User: A proline, followed directly by another, lies in a loop of this site, next to a helix carrying both greasy and charged side chains. The target is an ABM domain-containing protein from Ceratobasidium sp. AG-Ba.

Target sequence: MDTNLENLKGKIILHGHITAKEGQAERLQGLAKDIHDYALAGNEPGCLAHKLCRNGNDFLVFEEFASVEAVKAHRESPPFQAFLSEIEGGALSTGPPQMAFYEEV

Starting minibinder: GSLLEILLAALKRADDRDEDSAMQFFWFFYQFFGSDAIEKLLEEKDSPLAKFFRKYADRFKKEDPKFYEKFKKYFQ

Folding the sequences together gives this model.
Amino acid sequence: MDTNLENLKGKIILHGHITAKEGQAERLQGLAKDIHDYALAGNEPGCLAHKLCRNGNDFLVFEEFASVEAVKAHRESPPFQAFLSEIEGGALSTGPPQMAFYEEV
Amino acid sequence: GSLLEILLAALKRADDRDEDSAMQFFWFFYQFFGSDAIEKLLEEKDSPLAKFFRKYADRFKKEDPKFYEKFKKYFQ
């Protein structure tokens, strides 16, 4: 598996998918909403779009960043680190987010 | 930094659950850190990540042979 985020230039588009364990969707949504709200509240000027979507236990996020540096800043945000710590416990989701990164053309 | 501490804790916790979880969390974090950061963590032979690589060498080889060959010296 090749990580090439740093090879992408210009705007970065990413999507992520994560599935809550049975009974955990509302908790997962709350943690993901904290990430969403923090990024769009002016804390991350390089976060150009952030759409958090849900279907049952399945969550999709669609995100647009001005640069690779903006993506790095996003992963350093306090709510992102809190989210990551919660999913690492294994009780919240079936696994980590499945992510893919793209350049906008 | 704190992301590195989170990574190592995640791999340990996932490894305590099962092999599939351990590999999924490693690939997730690899997407964010890239090769250079992972190699720095592997420089110490007895580091937790170095031990993880040797423990799961067969899984790395099966799941991503190109990754395995690129990092081959760290699997021994």
């Amino acid at each position: 598996m090749d990580t090439n985020l740093e090879n992408l230039k210009g705007k970065i588009i990413l999507h992520g998918h994560i599935t809550a364990k049975e009974g955990q969707a509302e908790r997962l949504q709350g943690l993901a909403k904290d990430i969403h709200d923090y990024a769009l509240a002016g804390n991350e000027p390089g976060c150009l779009a952030h759409k958090l979507c849900r279907n049952g236990n399945d969550f999709l996020v669609f995100e647009e960043f001005a640069s690779v540096e903006a993506v790095k800043a996003h992963r350093e945000s306090p709510p992102f680190q809190a989210f990551l710590s919660e999913i690492e416990g294994g009780a919240l989701s079936t696994g980590p987010p499945q992510m893919a990164f793209y350049e906008e053309v | 930094g704190s992301l590195l501490e989170i990574l190592l804790a995640a791999l340990k916790r996932a490894d305590d659950r099962d092999e599939d979880s351990a590999m999924q969390f490693f690939w997730f974090f690899y997407q964010f850190f890239g090769s250079d950061a992972i190699e720095k963590l592997l420089e110490e032979k007895d580091s937790p990540l170095a031990k993880f690589f040797r423990k799961y060498a067969d899984r790395f080889k099966k799941e991503d042979p190109k990754f395995y060959e690129k990092f081959k010296k760290y699997f021994q």

How should I read what follows?

Reply: Every structure and binding effect here is predicted by computation, and none is measured. Each mutant is compared with the template, the best design so far. Replacements are always in the binder, and the partners they contact belong to the target.

User: What do Ala10Arg and Phe32Tyr do together?

Reply: The modelled interface is essentially unchanged, so the start remains the template. It has no reliable binding pose to compare contacts with. In the mutant, Arg10 rests on Glu88, while Tyr32 lies against Val71, Arg75, Phe80 and Phe101, its backbone hydrogen-bonding to Arg75.

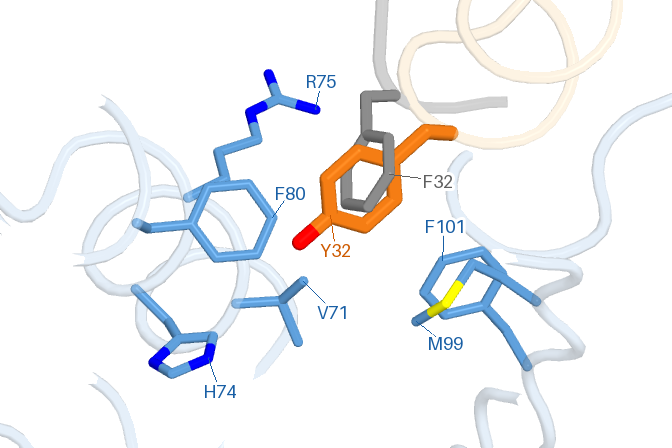
Phe32Tyr near target Arg75, Phe80 and Phe101, with the old side chain gray, the new one orange and target residues blue. Each close-up shows one of several predicted models, with close polar atoms joined by dashes; a bond that most other predictions lack is treated as absent in the text.

User: What about Phe25Leu with Ser35Thr?

Reply: The pair is computed to be unfavorable and is dropped. It shrinks an aromatic side chain in helix 2 and adds a methyl in helix 3, but neither design docks convincingly, so contacts offer no explanation.

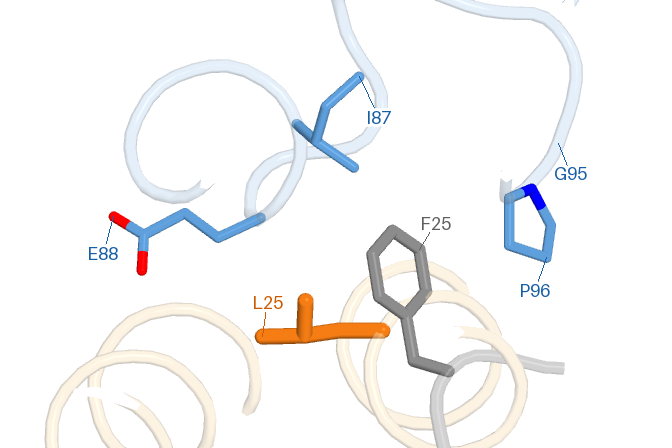
Phe25Leu near target Ile87, Glu88 and Pro96.

User: And Ile6Tyr with Phe25Lys?

Reply: The modelled interaction gets weaker, and the template stays. Helix 1 gains a ring and helix 2 trades one for a charge, again without a dependable pose to interpret.

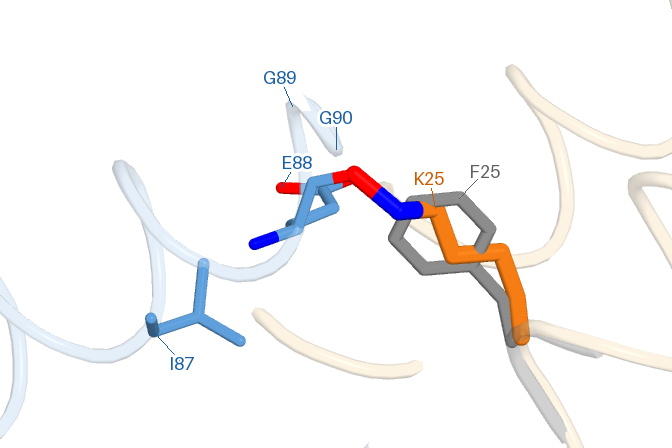
Phe25Lys near target Ile87 and Glu88, with the old binder overlaid on the new pose.

User: How do Ile6Arg and Phe25Trp fare?

Reply: The modelled interface improves, and this mutant becomes the template. A defined pose appears: Arg6 forms a salt bridge with Glu88, hydrogen-bonds to Gln81 and leans on Leu84, while Trp25 covers Ile87, Glu88 and Pro96. Arginine complements the acid, and a broad indole plausibly suits the nonpolar isoleucine and proline, though their contributions cannot be separated.

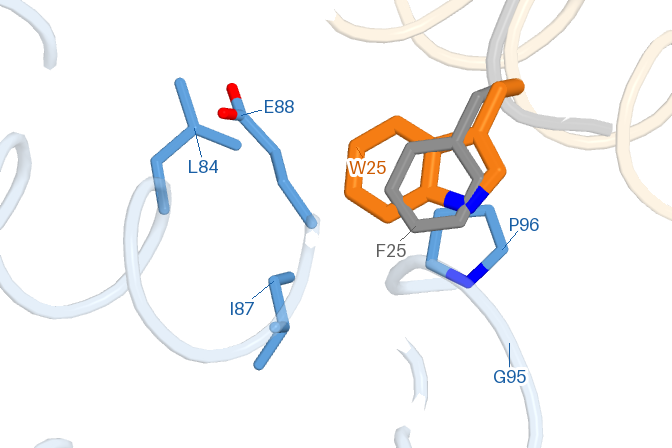
Phe25Trp near target Ile87, Glu88 and Pro96.

User: What happens with Phe28Arg?

Reply: It is computed to be strongly unfavorable and is discarded. Phe28, in helix 2, nestles among Leu84, Pro96, Pro97 and Met99; with arginine, the pose becomes uncertain. This hydrophobic patch probably offers too little to compensate for burying a charge.

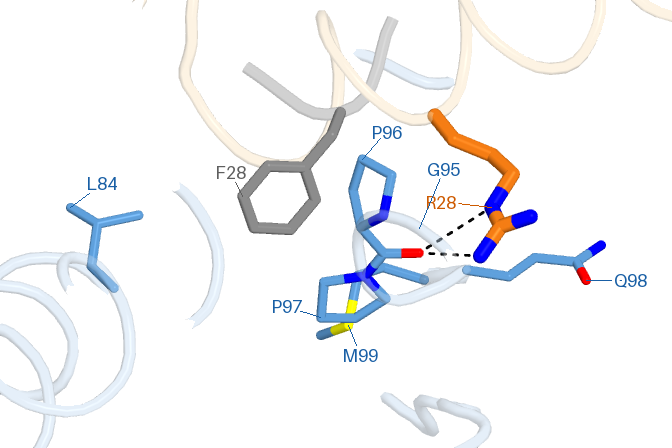
Phe28Arg near target Leu84, Pro96, Pro97 and Met99.

User: What about Leu3Arg and Leu7Met, in helix 1?

Reply: The modelled interaction gets much stronger, and both enter the template. Leu3 touches Arg75 and Glu76, whereas Arg3 hydrogen-bonds to the side chain and backbone of Gln81, lies along Leu84 and Glu88, and forms a salt bridge with Glu88. Met7 reaches Leu84 and Glu88, where leucine has no lasting contact.

Elsewhere in the binder, Arg13 gains a hydrogen bond to the Glu88 backbone and Gln31 meets Phe101, while Arg6 releases Gln81 and Arg17 releases the backbone of Glu88 and Gly89. The two long side chains seem to reseat helix 1, with the credit shared.

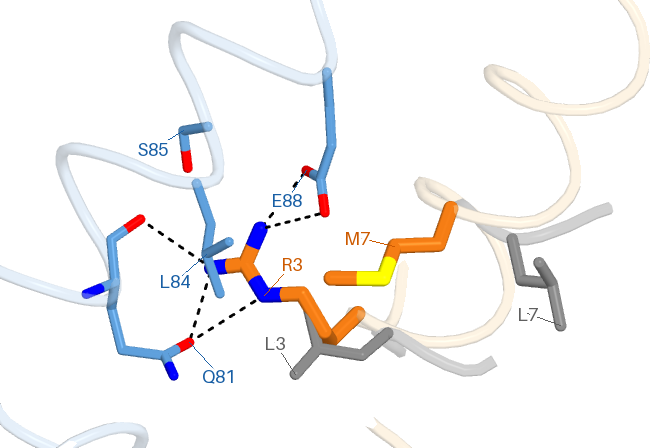
Leu3Arg and Leu7Met near target Gln81, Leu84 and Glu88, with the old binder overlaid on the new pose.

User: And Arg6Glu with Tyr30Phe?

Reply: The modelled interface deteriorates sharply, so neither is kept. The Arg6 salt bridge disappears, and the glutamate only grazes Gln81 and Glu88. Binder Arg3 and Met7 also lose contacts. Position 30 is marginal either way, brushing the target's Glu6 before and Asn4 after. Repulsion from Glu88 is a likely cause, though it is not isolated.

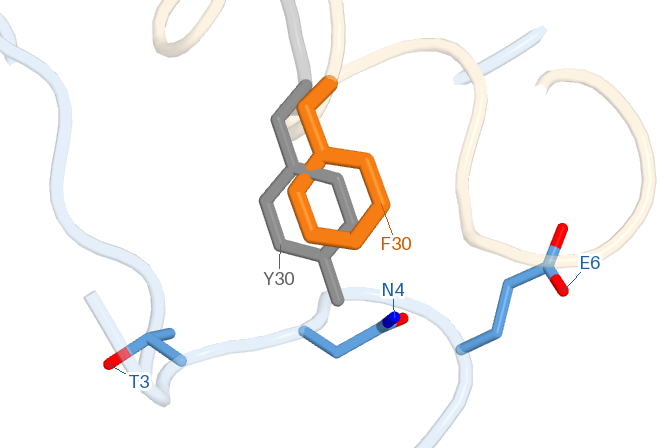
Tyr30Phe near target Thr3, Asn4 and Glu6.

User: What does Phe32Tyr do alone on this template?

Reply: It is computed to be favorable and is carried forward. Tyrosine keeps the ring's contacts with Arg75 and Leu84, adding a hydrogen bond to Gln81 and one from its backbone to Arg75. The hydroxyl apparently suits this partly polar edge. Its earlier pairing with Ala10Arg brings no gain, so the benefit may depend on the surrounding pose.

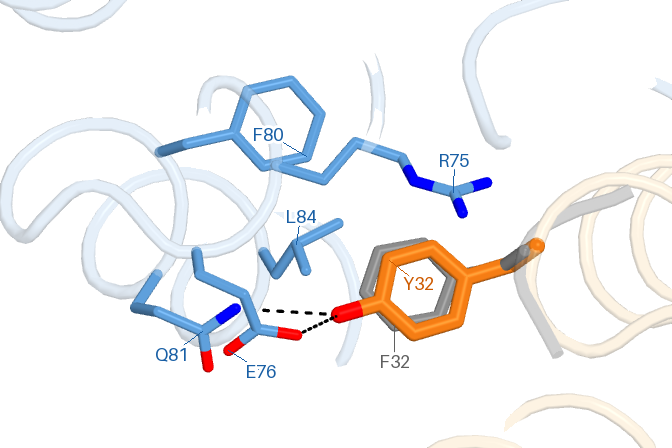
Phe32Tyr near target Arg75, Gln81 and Leu84.

User: How about Met7Tyr with Asp64Trp?

Reply: The modelled interaction gets far weaker, and the template stands. Tyr7 still touches Leu84 and Glu88, but binder Arg3 loses its packing there and its bond to the Gln81 backbone, pairing with Glu76 instead. In a binder loop, Asp64 hydrogen-bonds to the backbone of Met1 and Asp2; tryptophan merely skims Met1. Binder Trp27 picks up contacts with those two residues. Added bulk at either position may shift the binder.

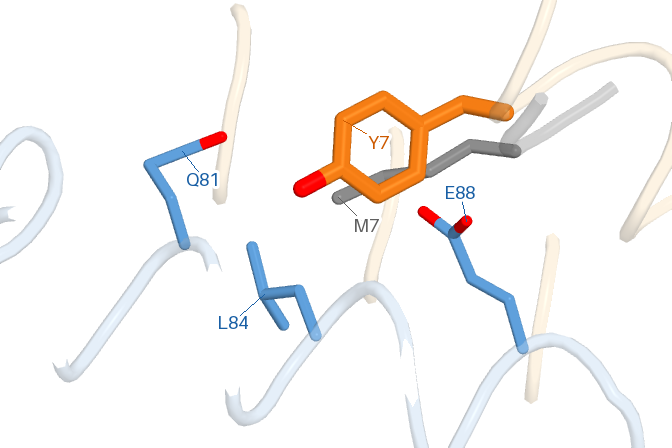
Met7Tyr near target Gln81, Leu84 and Glu88.

User: And Ala10Met with Asp64Glu?

Reply: This mutant is computed to be highly unfavorable and is set aside. Met10 touches Glu88 as alanine does, while binder Trp25 loses Glu88 and gains Gly95. Glu64 retains only the hydrogen bond to the Met1 backbone. Crowding near Glu88 is possible, but these modest changes do not clearly explain so large a drop.

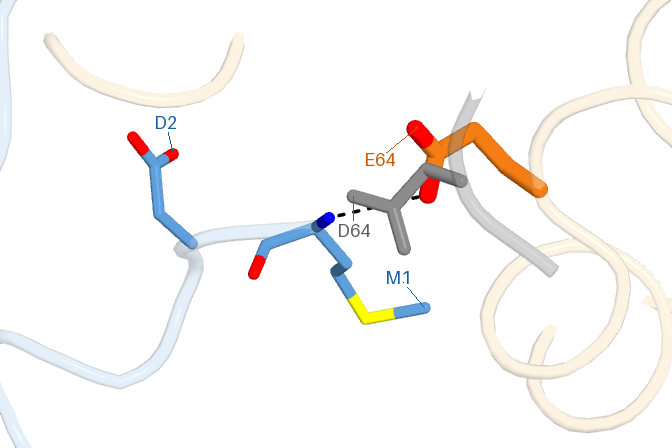
Asp64Glu near target Met1 and Asp2.

User: What does Asp64Ala do by itself?

Reply: The modelled interaction stays about level, and the template keeps aspartate. Alanine gives up the hydrogen bonds and simply rests on Asp2. Meanwhile, binder Gln24, Tyr30 and Gln31 gain contacts with Gln98, Asn4 and Thr3, respectively. The aspartate's bonds appear dispensable or readily compensated.

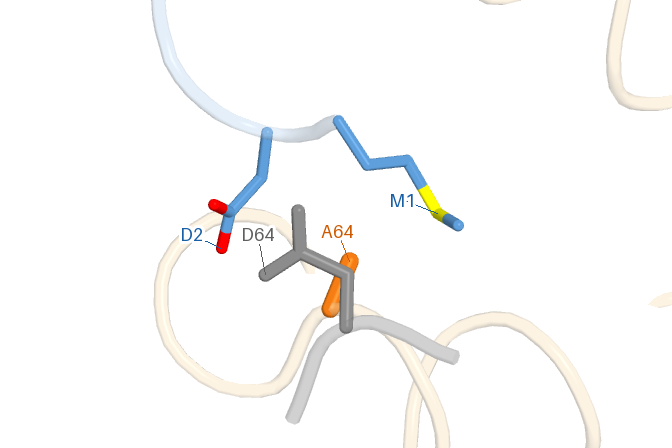
Asp64Ala near target Met1 and Asp2.

User: And Ser21Val with Asp64Ser?

Reply: The modelled interface improves, making this the template. Val21, in helix 2, lightly touches Thr94 and Gly95, where serine has no stable contact. Ser64 trades the aspartate's hydrogen bonds for a faint contact with Asp2. Binder Gln24 gains Gln98, and Ala10 leaves Glu88. These small shifts do not reveal which replacement helps.

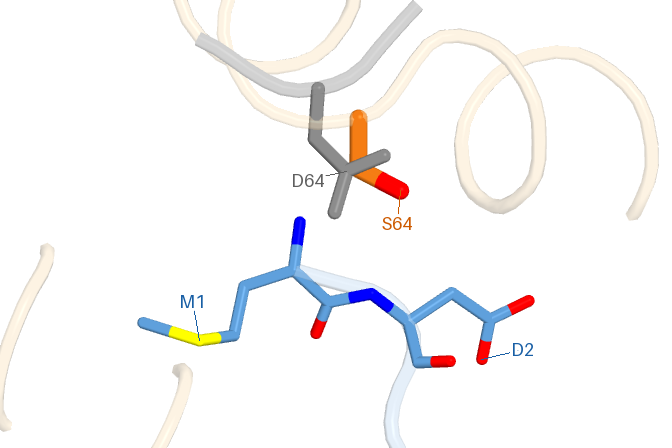
Asp64Ser near target Met1 and Asp2.

User: What about Leu8Gln with Lys66Asp?

Reply: The pair is computed to be unfavorable and is not adopted. Neither position, in helices 1 and 5, contacts the target consistently before or after. Losing leucine might disturb the binder's own packing, but the interface gives no explanation.

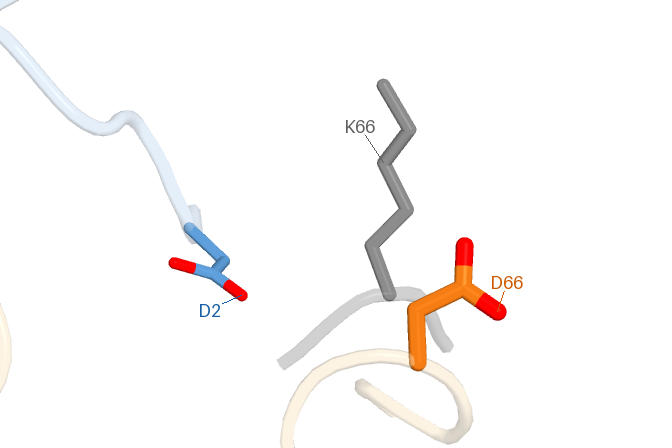
Lys66Asp with target Asp2.

User: And Asp46Asn?

Reply: It is computed to be neutral, leaving the template as it is. It removes a charge from a loop position that engages the target in neither form.

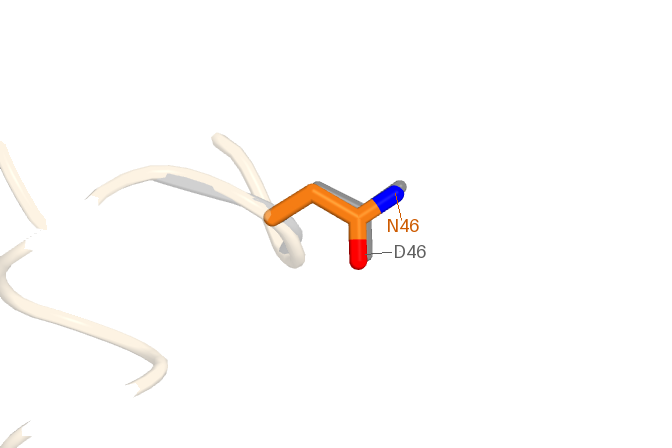
Asp46Asn, with no target residue close enough to draw.

User: How do Tyr56Asn and Lys66Asp fare?

Reply: The modelled interface holds steady, and they are not retained. Position 56, in helix 4, and position 66 both lack persistent target contacts, although binder Tyr30 gains a hydrogen bond to Asn4. Tolerance of Lys66Asp here hints that Leu8Gln causes the earlier loss.

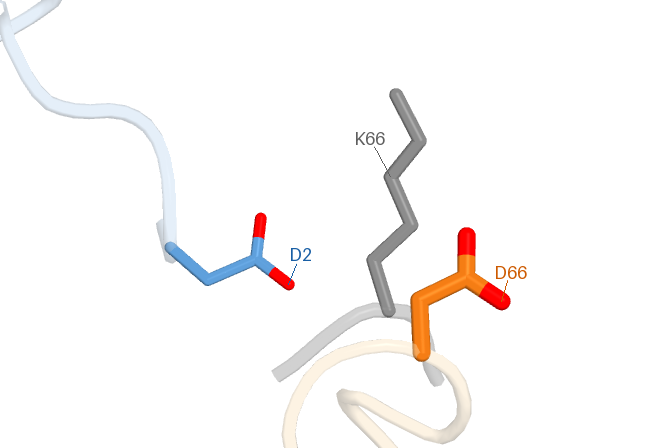
Lys66Asp alongside target Asp2.

User: What happens with Arg3Val?

Reply: The modelled interaction gets much weaker, so arginine stays. Valine touches Glu76 and Gln81 but can supply neither the Glu88 salt bridge nor arginine's hydrogen bonds to Gln81. Binder Met7 loses Glu88, Gln24 loses Gln98, and Gln31 loses its bond to Arg75; new contacts with Asn4, Leu5 and Phe80 do not compensate. This single replacement suggests that Arg3 holds the wider pose in place.

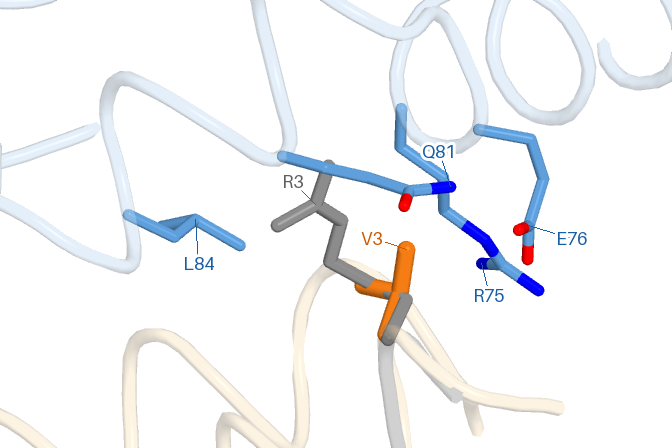
Arg3Val near target Glu76, Gln81 and Leu84, with the old binder overlaid on the new pose.

User: And Lys66Asp with Glu69Gln?

Reply: There is little change in the modelled interaction, and the template remains. Both helix 5 positions stay out of regular contact with the target. Binder Tyr30 again bonds to Asn4, without evident benefit.

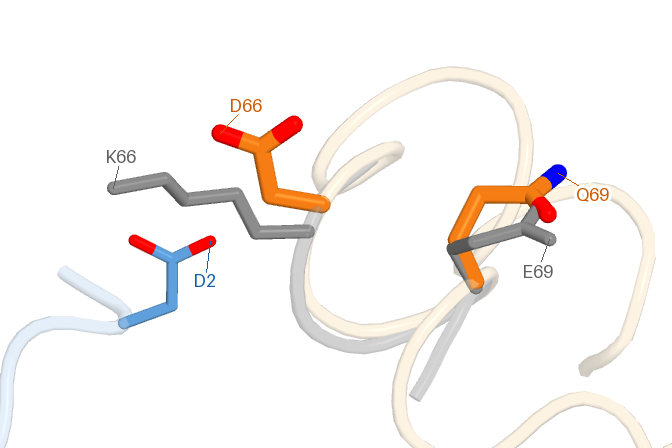
Lys66Asp and Glu69Gln with target Asp2.

User: What about Glu5Asp with Lys72Leu?

Reply: The modelled interface is much the same, so neither is taken up. Shortening an acid in helix 1 and removing a charge in helix 5 affects positions with no sustained target contact, old or new.

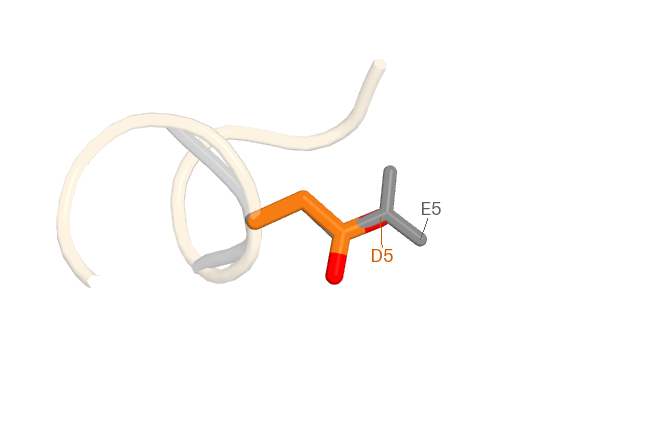
Glu5Asp, with no target residue near enough to draw.

User: Which design is best overall?

Reply: The template carrying Leu3Arg, Ile6Arg, Leu7Met, Ser21Val, Phe25Trp, Phe32Tyr and Asp64Ser. Its modelled interaction is far stronger than the start's, and its interface is confidently predicted.

Final sequence: GSRLERMLAALKRADDRDEDVAMQWFWFFYQYFGSDAIEKLLEEKDSPLAKFFRKYADRFKKESPKFYEKFKKYFQ

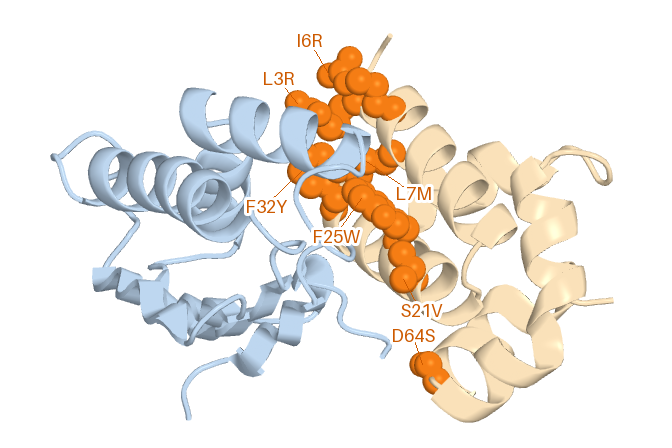
The final complex, with the target pale blue, the binder pale orange and side chains that differ from the start as orange spheres.

User: What does this target want from a binder?

Reply: The predictions favor long, positive side chains facing target Glu88. Binder Arg3 has the clearest support, also bonding to Gln81. Arg6 adds a salt bridge, Arg13 bonds to the Glu88 backbone, and flexible Met7 covers Leu84.

They also favor aromatics along helix 2: Phe28 on the hydrophobic patch of Leu84, Pro96, Pro97 and Met99, Trp25 against Ile87 and Pro96, and Tyr32 where its ring meets Arg75 and Leu84 and it can hydrogen-bond to Gln81. Binder Gln31 extends the interface to Thr3, Arg75, Met99 and Phe101.

The modelled results argue against arginine at binder position 28 or a short nonpolar residue at 3. More tentatively, because these replacements come in pairs, they discourage an acid at 6, a polar residue at 8, and extra bulk at 7, 10 or 64.